Student: The target is the molybdate ABC transporter substrate-binding protein from Vibrionales.

Target sequence: MLKKVITTSVISMLCISLNAQANVKIYSASSLTNVMNVLLAEFKTTSDTDVLPIYGGSSSLARQIERGAPADLFISANESWMQHLVKRGSVLQENVFPFTQNQLVLIAPKTSTLEPFAIEDIRDWQTNIGKGRLAIGNPQAVPAGIYARQTLQSLNVWNAMKSLTAPTSNVRMTLALVERGEAPLGIVYKTDALQSKNVQLITEFASTSHDPIRYPLAIVNTSPESLELAAFLQSEKAQEILIQFGFNSLAQ

Starting minibinder sequence: GLSREMILDMVQDAMEELEEILKIEPGLTDEQVKEIMRMIVSLMVEDGEDAEEIYELLLMRYEIMRQ

The predicted pose of the binder on its target:
């Protein structure tokens, strides 16, 4: 009788142990790759749950999920692709949460002697650009450039500044022109600026000066392991890590 | 139709794929690159107004990159 009770207890403990090895798949916008790797490393210090990140463009990941890819969580780089999944029934609206935000900043080369200036005054812009140009993503086709145009329009300086821009094919090239000193000023994401050692931040633009740059999170599968990871990603610790990378706090 | 934000996101995906192809095949002519861009767009969306807008935005980014 006693040997049967001991044997049963050992088997039960082994079964519990085997059940704790669930793999959680998080489909995440590729622009979040660096911060997500840090977040998942932090999660692992307090949880035995295995997490597999799958990075890609939000449109590509959303289409994969719609076609039945086994995502447990999904983080989009924009609201529209998340809402597409909601409309198509792949994600429930009540399982969509804000995760983080980004904003635009004005940068100069690290070696620049420029001081912060009156960004609502076109004369100050002209003085501080001098003979150079303002590097921005192309304002018709590059998301960072479209946000930059919105910001400059909100400051009532776009009409005067648009002929003084150096449009780029992507935000990485905008950053590179400023890093090399080929442009005296540029507009990039705060996250881009903080990852570079060769630029300095001149001004943070108000987050209300452009359309919101939001990263929504969806719990696609409500397993206990998925809920555990989702709770961590929404935690104060996760938000502190996001802020260190240049994302904005959700606590506004 | 697709929203503007969705179109821009698809253009971003297409541009990243194109940049990877150009790293592997740096000697392509502009005509060859335009054919590749049309192929990328055709794999993402059916022919129509959205496909044309995605292609036009992709071409605009490519032309700037080439300058």
């Amino acid at each position: 009788m006693l040997k049967k009770v001991i044997t049963t207890s050992v088997i039960s403990m082994l079964c519990i142990s085997l059940n704790a090895q669930a793999n959680v798949k998080i489909y995440s916008a590729s622009s979040l790759t660096n911060v997500m790797n840090v977040l998942l490393a932090e999660f692992k210090t307090t949880s035995d749950t295995d997490v597999l990140p799958i990075y890609g463009g939000s449109s590509s990941l959303a289409r994969q999920i719609e076609r039945g890819a086994p995502a447990d969580l999904f983080i989009s780089a924009n609201e529209s692709w998340m809402q597409h999944l909601v409309k198509r029934g792949s994600v429930l609206q009540e399982n969509v949460f804000p995760f983080t935000q980004n904003q635009l900043v004005l940068i100069a080369p690290k070696t620049s002697t420029l001081e912060p200036f009156a960004i609502e005054d076109i004369r100050d812009w002209q003085t501080n650009i001098g003979k150079g140009r303002l590097a921005i993503g192309n304002p018709q086709a590059v998301p960072a450039g479209i946000y930059a145009r919105q910001t400059l329009q909100s400051l009532n300086v776009w009409n005067a500044m648009k002929s003084l821009t150096a449009p780029t094919s992507n935000v990485r090239m905008t950053l590179a022109l400023v890093e090399r000193g080929e442009a005296p000023l540029g507009i990039v994401y705060k996250t881009d600026a903080l990852q570079s050692k060769n630029v300095q931040l001149i001004t943070e633009f108000a987050s209300t000066s452009h359309d919101p740059i939001r990263y929504p999170l969806a719990i696609v599968n409500t397993s206990p392991e998925s809920l555990e990871l989702a709770a961590f990603l929404q935690s104060e610790k996760a938000q502190e890590i996001l802020i260190q990378f240049g994302f904005n706090s959700l606590a506004q | 139709g697709l929203s503007r934000e969705m179109i821009l996101d698809m253009v971003q995906d297409a541009m990243e794929e194109l940049e990877e192809i150009l790293k592997i095949e740096p000697g392509l002519t502009d005509e060859q690159v335009k054919e590749i861009m049309r192929m990328i767009v055709s794999l993402m969306v059916e022919d129509g107004e959205d496909a044309e807008e995605i292609y036009e935005l992709l071409l605009m980014r490519y032309e700037i990159m080439r300058q």

Tutor: Every structure and binding outcome here is a computed prediction, not a measurement.

Student: The first round is M15F, in binder helix 1, where the methionine has no steady contact with the target. Would this variant outcompete the starting design?

Tutor: Yes, the prediction is that it would. F15 rests against the target's S169 and N170, so a broad, rigid ring probably meets that loop better than a flexible methionine. This variant becomes the parent, the design on which further mutations are made.

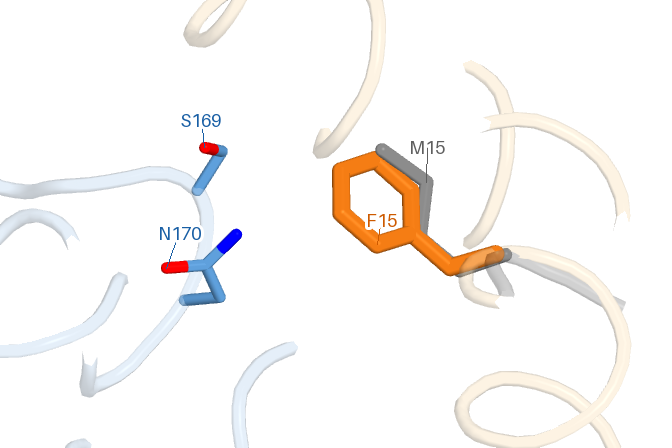
M15F beside target S169 and N170, with the old side chain gray, the new one orange and target residues blue. Throughout, dashed lines are the polar contacts of just the one model drawn; some don't hold up in repeat predictions, and the text doesn't count them.

Student: In the parent, F15 lies on target S169 and N170, and M60 in helix 3 lies on target N138 and Q140. Is binding better with F15Y+M60E?

Tutor: No, it is predicted to be far worse, and no reliable bound arrangement emerges. The added hydroxyl may not fit, or burying a charge at position 60 may cost too much; this pair cannot tell us which.

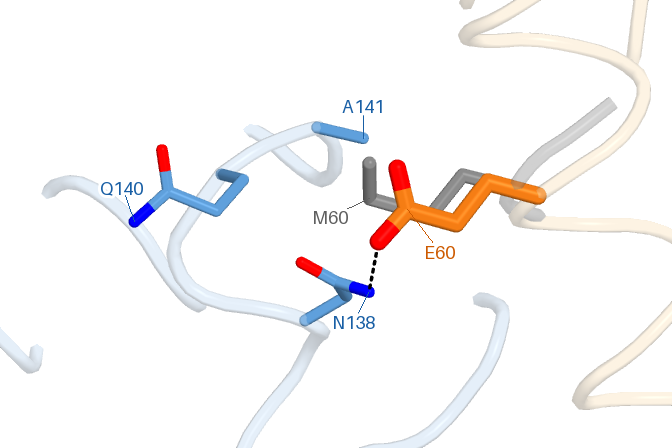
M60E with target N138, Q140 and A141.

Student: D9E+M60E changes that methionine along with binder D9, which sits against target W81 and hydrogen-bonds to it, N78 and the S59 backbone. Should this be considered a gain-of-binding variant?

Tutor: No, it loses much of its predicted binding and cannot be placed with confidence. Glutamate's extra carbon could overshoot the aspartate's partners, though M60E might account for the loss too.

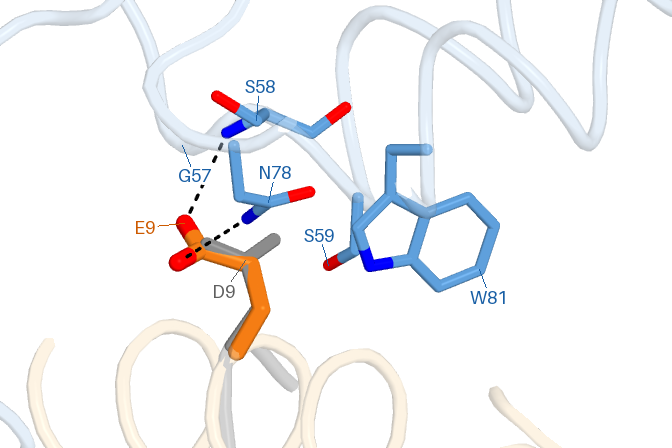
D9E among target G57, S58, S59, N78 and W81.

Student: F15I replaces the ring lying on target S169 and N170. How does it fare against the parent?

Tutor: Far worse in the prediction, with no dependable complex. Isoleucine is also hydrophobic, so shape seems to matter: it branches next to the backbone and lacks the reach of phenylalanine or methionine.

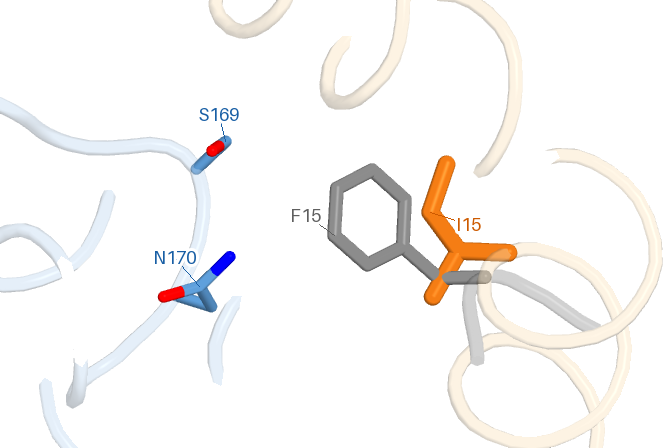
F15I next to target S169 and N170.

Student: Binder V11, in helix 1, makes no consistent contact with the target. Which direction does binding move with V11A?

Tutor: Upward, as modelled, and V11A joins M15F in the parent. The alanine has no steady contact either. Binder M60 shifts from target N138 and Q140 to A141, which binder L8 leaves. These contacts do not explain the gain, although alanine's greater preference for helices might.

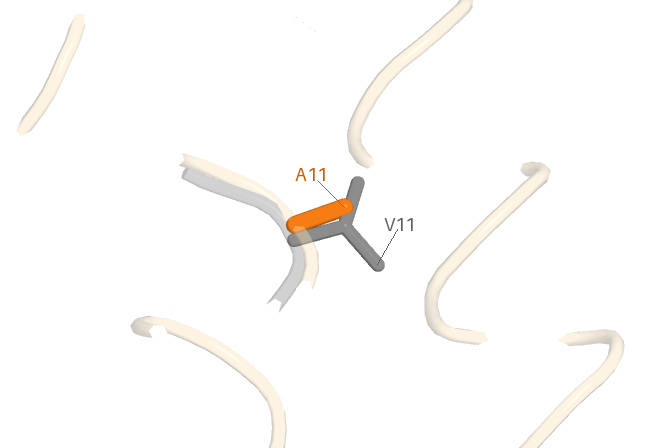
V11A, with no target residue near enough to draw.

Student: S3K+I64Q changes a loop serine that grazes target S80 and a helix 3 isoleucine nestled against target N138, T168 and S169. Would it bind less well than the parent?

Tutor: Yes, far less well by prediction, and its placement is uncertain. Glutamine may be a poor substitute for compact nonpolar packing, but the new lysine could also contribute.

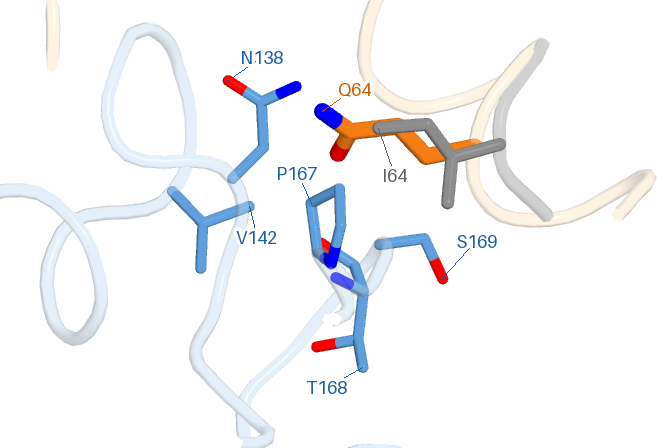
I64Q, with the variant laid onto the parent's pose, near target N138, V142, P167, T168 and S169.

Student: D9H+I64W alters the same isoleucine, plus the aspartate bonded to target S59, N78 and W81. Would this variant outcompete the parent?

Tutor: No, it is expected to lose badly, with no convincing docking. Both replacements are bulky rings, so either could crowd its site, and histidine also gives up the aspartate's negative charge.

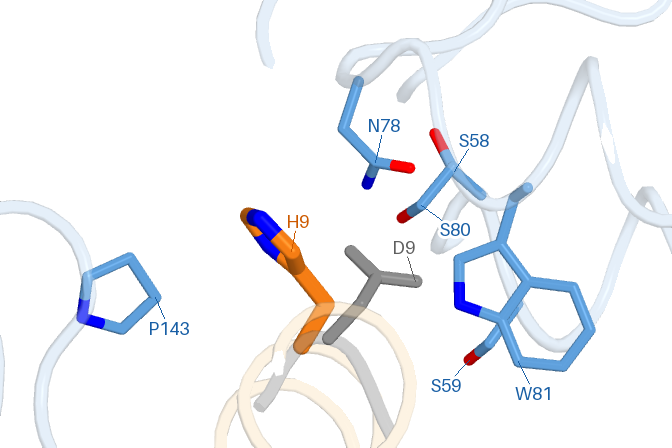
D9H among target S58, S59, N78, S80, W81 and P143.

Student: Binder S3 only brushes target S80, while L57 in helix 3 leans on target A141. Does the design bind better with S3Q+L57V?

Tutor: No, computed binding is far worse. Yet Q3 hydrogen-bonds to target S80, V57 still meets target A141, and the backbone of binder M44 gains a bond to target R63. Binder L8 regains target A141, while binder D13 leaves target G57. The contacts offer no clear explanation; valine's weaker helix preference is one possibility.

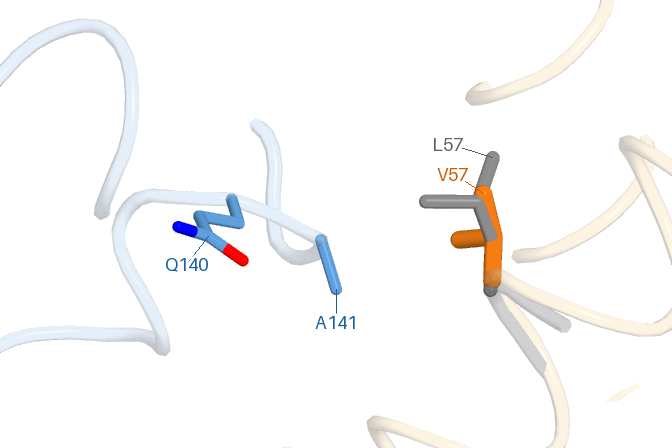
L57V beside target Q140 and A141.

Student: D9L changes only the aspartate that hydrogen-bonds to target N78, W81 and the S59 backbone. Does it count as a gain-of-binding variant?

Tutor: No, predicted binding drops sharply, leaving no trustworthy pose. Here the loss belongs to position 9 alone. Leucine branches much as aspartate does, but its side chain cannot accept hydrogen bonds, which suggests this site needs a polar partner.

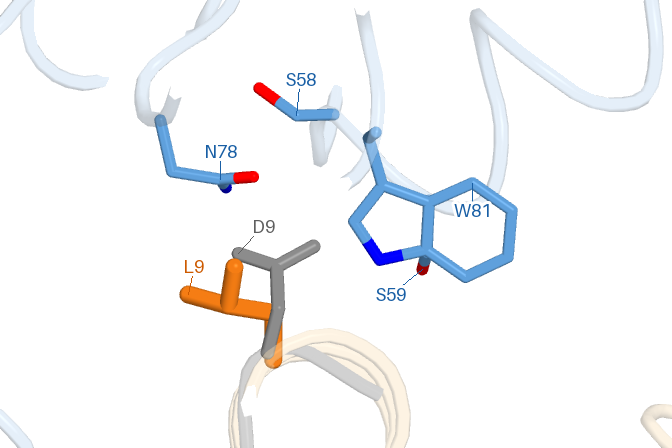
D9L with target S58, S59, N78 and W81.

Student: Binder R61, in helix 3, lies against target A141 and V142 and hydrogen-bonds to the S169 backbone. Briefly, how does R61H fare compared with the parent?

Tutor: It fares better in the prediction and is carried forward. H61 touches target A141 and S169, bonding to the latter through its own backbone. Binder Q12 gains a hydrogen bond to the target's S169 backbone, and binder F15 reaches target M173. Some contacts lapse, including binder D9's bond to target S59. A shorter residue at 61 may give Q12 access to the backbone that arginine had engaged.

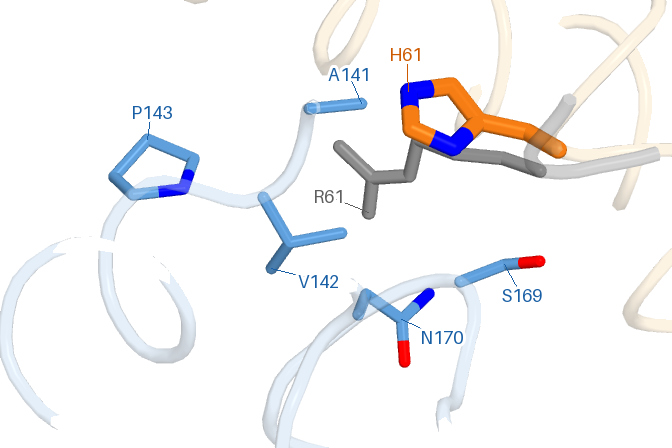
R61H among target A141, V142, P143, S169 and N170.

Student: D13E+H61N replaces that histidine on target A141 and S169, and a helix 1 aspartate hydrogen-bonded to target S59. Which way does binding move?

Tutor: Upward, by the computation, so both mutations enter the parent. E13 keeps the bond to target S59, and N61 keeps the packing and backbone bond with target S169. Binder E5 recovers target N78 and the S80 backbone, and binder L8 returns to target I146. Helix 1 may be seated better, but neither mutation can take sole credit.

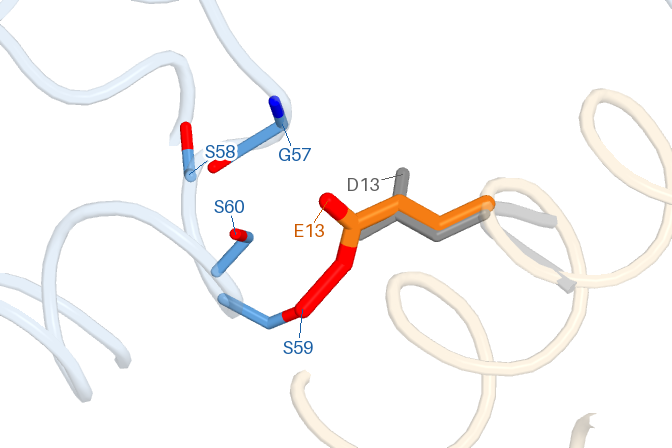
D13E alongside target G57, S58, S59 and S60.

Student: Binder E16, in helix 1, hardly reaches target R172. Would the E16D variant bind less well than the parent?

Tutor: No, it is predicted to bind about as well, and the parent stays. D16 forms a salt bridge with target R172, but the attraction may only repay the cost of taking both charges partly out of water.

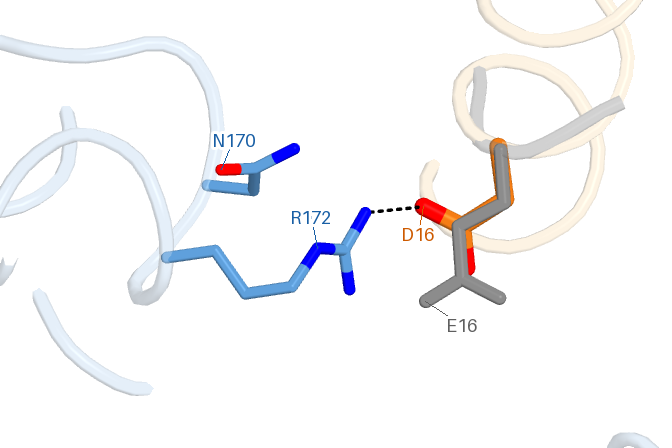
E16D near target N170 and R172.

Student: In helix 1, M6 covers target S80, W81 and H84, and M10 also rests on that tryptophan. Would M6E+M10L outcompete the parent?

Tutor: No, it is predicted to lose by a wide margin. E6 retains only target W81, L10 touches target S59 and W81, and binder E5 loses its bond to the target's S80 backbone. A carboxylate probably suits this largely aromatic patch less than methionine does, though M10L may share the blame.

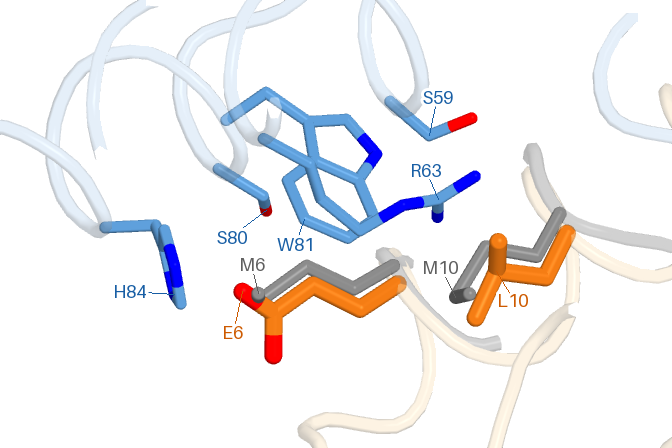
M6E+M10L with target S59, R63, S80, W81 and H84.

Student: Binder D9 now bonds to target N78 and W81, while F15 lies on target S169 and M173. Is the target bound better with D9Q+F15L?

Tutor: No, far worse as modelled. Q9 still touches target W81 but makes neither hydrogen bond, and L15 keeps target S169 without M173. Binder E13 gains bonds to the target backbone, while binder E5 and N61 each lose a hydrogen bond. Either mutation could be responsible, since each gives up contacts of its own.

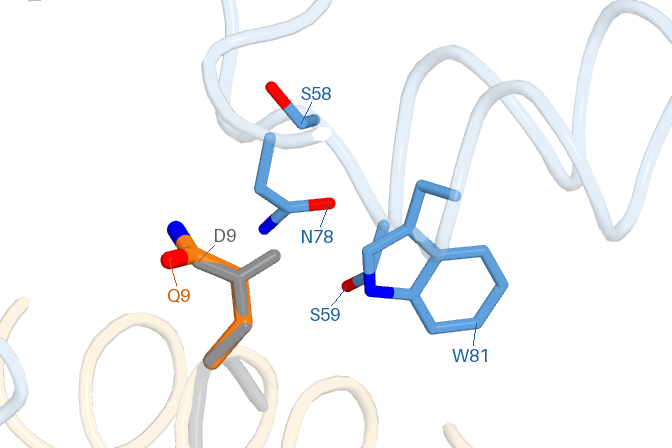
D9Q facing target S58, S59, N78 and W81.

Student: E16Q removes the charge from the glutamate that skims target R172. Should it be considered a gain-of-binding variant?

Tutor: No, the predicted effect is neutral, so it is not kept. Q16 remains at the fringe of target R172, and binder E13 adds a bond to the target's S59 backbone. With glutamate, aspartate and glutamine so alike in outcome, charge here seems to matter little.

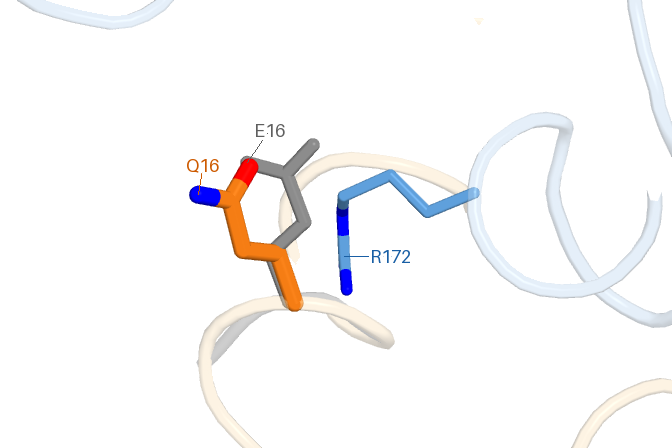
E16Q beside target R172.

Student: Binder N61 sits against target S169 and bonds to it through its backbone. How does N61K fare relative to the parent?

Tutor: It is expected to fare far worse. K61 keeps those contacts, adds target A141 and bonds to the target's S169 backbone. However, binder Q12 loses its own bond to that backbone and its packing on target V142 and P143. Like the starting arginine, a long, positive side chain appears to compete with Q12.

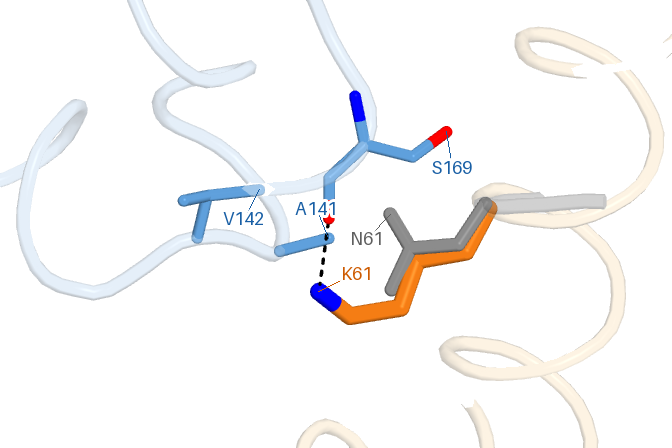
N61K with target A141, V142 and S169.

Student: Binder E5 contacts target N78 and hydrogen-bonds to both the side chain and backbone of S80, while M44 in binder helix 2 just brushes target S59 and R63. Which direction does binding move with E5Q+M44E?

Tutor: Downward in the prediction, so the parent stands. E44 makes a salt bridge with target R63, and binder E13 gains bonds to the target backbone, but Q5 merely rests on target S80. The new interactions may not make up for the lost hydrogen bonds, though the two mutations cannot be judged separately.

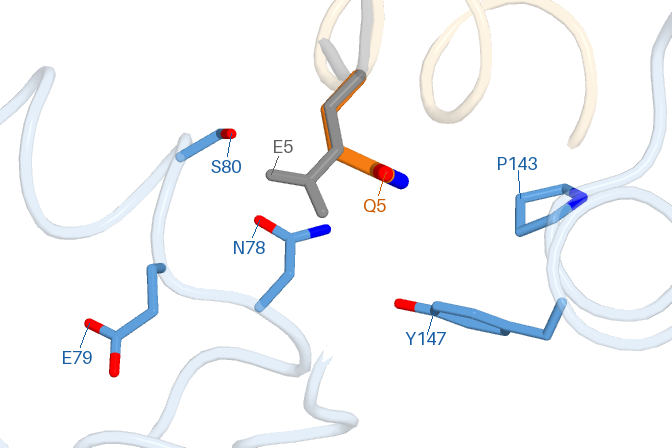
E5Q among target N78, E79, S80, P143 and Y147.

Student: Which design ranks best overall?

Tutor: The one carrying V11A+D13E+M15F+R61N, with position 61 changed by way of histidine. It is predicted to bind far better than the start, and its interface is modelled with confidence.

Final sequence: GLSREMILDMAQEAFEELEEILKIEPGLTDEQVKEIMRMIVSLMVEDGEDAEEIYELLLMNYEIMRQ

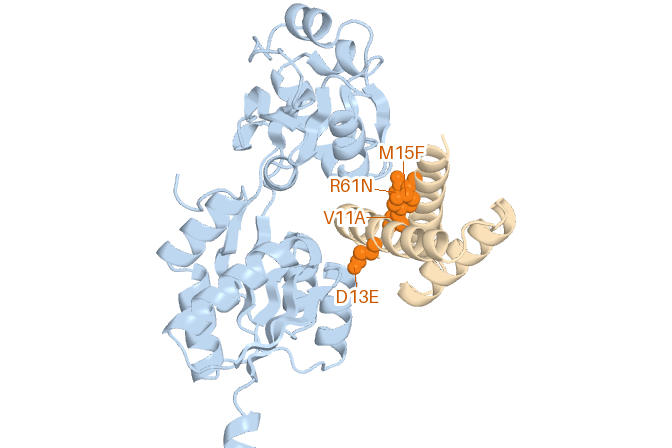
The whole final complex, with the target pale blue, the binder pale orange and side chains that differ from the start as orange spheres.

Student: What does this target want from a binder?

Tutor: The predictions favor an interface carried mainly by helix 1, with acidic side chains accepting hydrogen bonds: E5 from target S80, D9 from target N78 and W81, and E13 from target S59. Every variant replacing D9 ranks far lower, although only leucine is tested alone.

They also favor nonpolar packing around those bonds, with binder M6 and M10 on target W81, L8 on target A141 and I146, and a phenylalanine ring at 15 on target S169 and M173. At position 11, alanine is preferred to valine despite making no steady contact.

In helix 3, they favor keeping nonpolar L57, M60 and I64 against the target's loop from N138 to A141, though the evidence comes from paired mutations. Position 61 seems best served by a compact polar residue that leaves binder Q12 room to reach target V142, P143 and S169.

The predictions argue against lysine or arginine at 61, isoleucine at 15 and, less certainly, glutamate at 6 or 60. Salt bridges to target R63 or R172 bring no predicted gain in the variants tried, so weigh any new contact against the ones it might displace.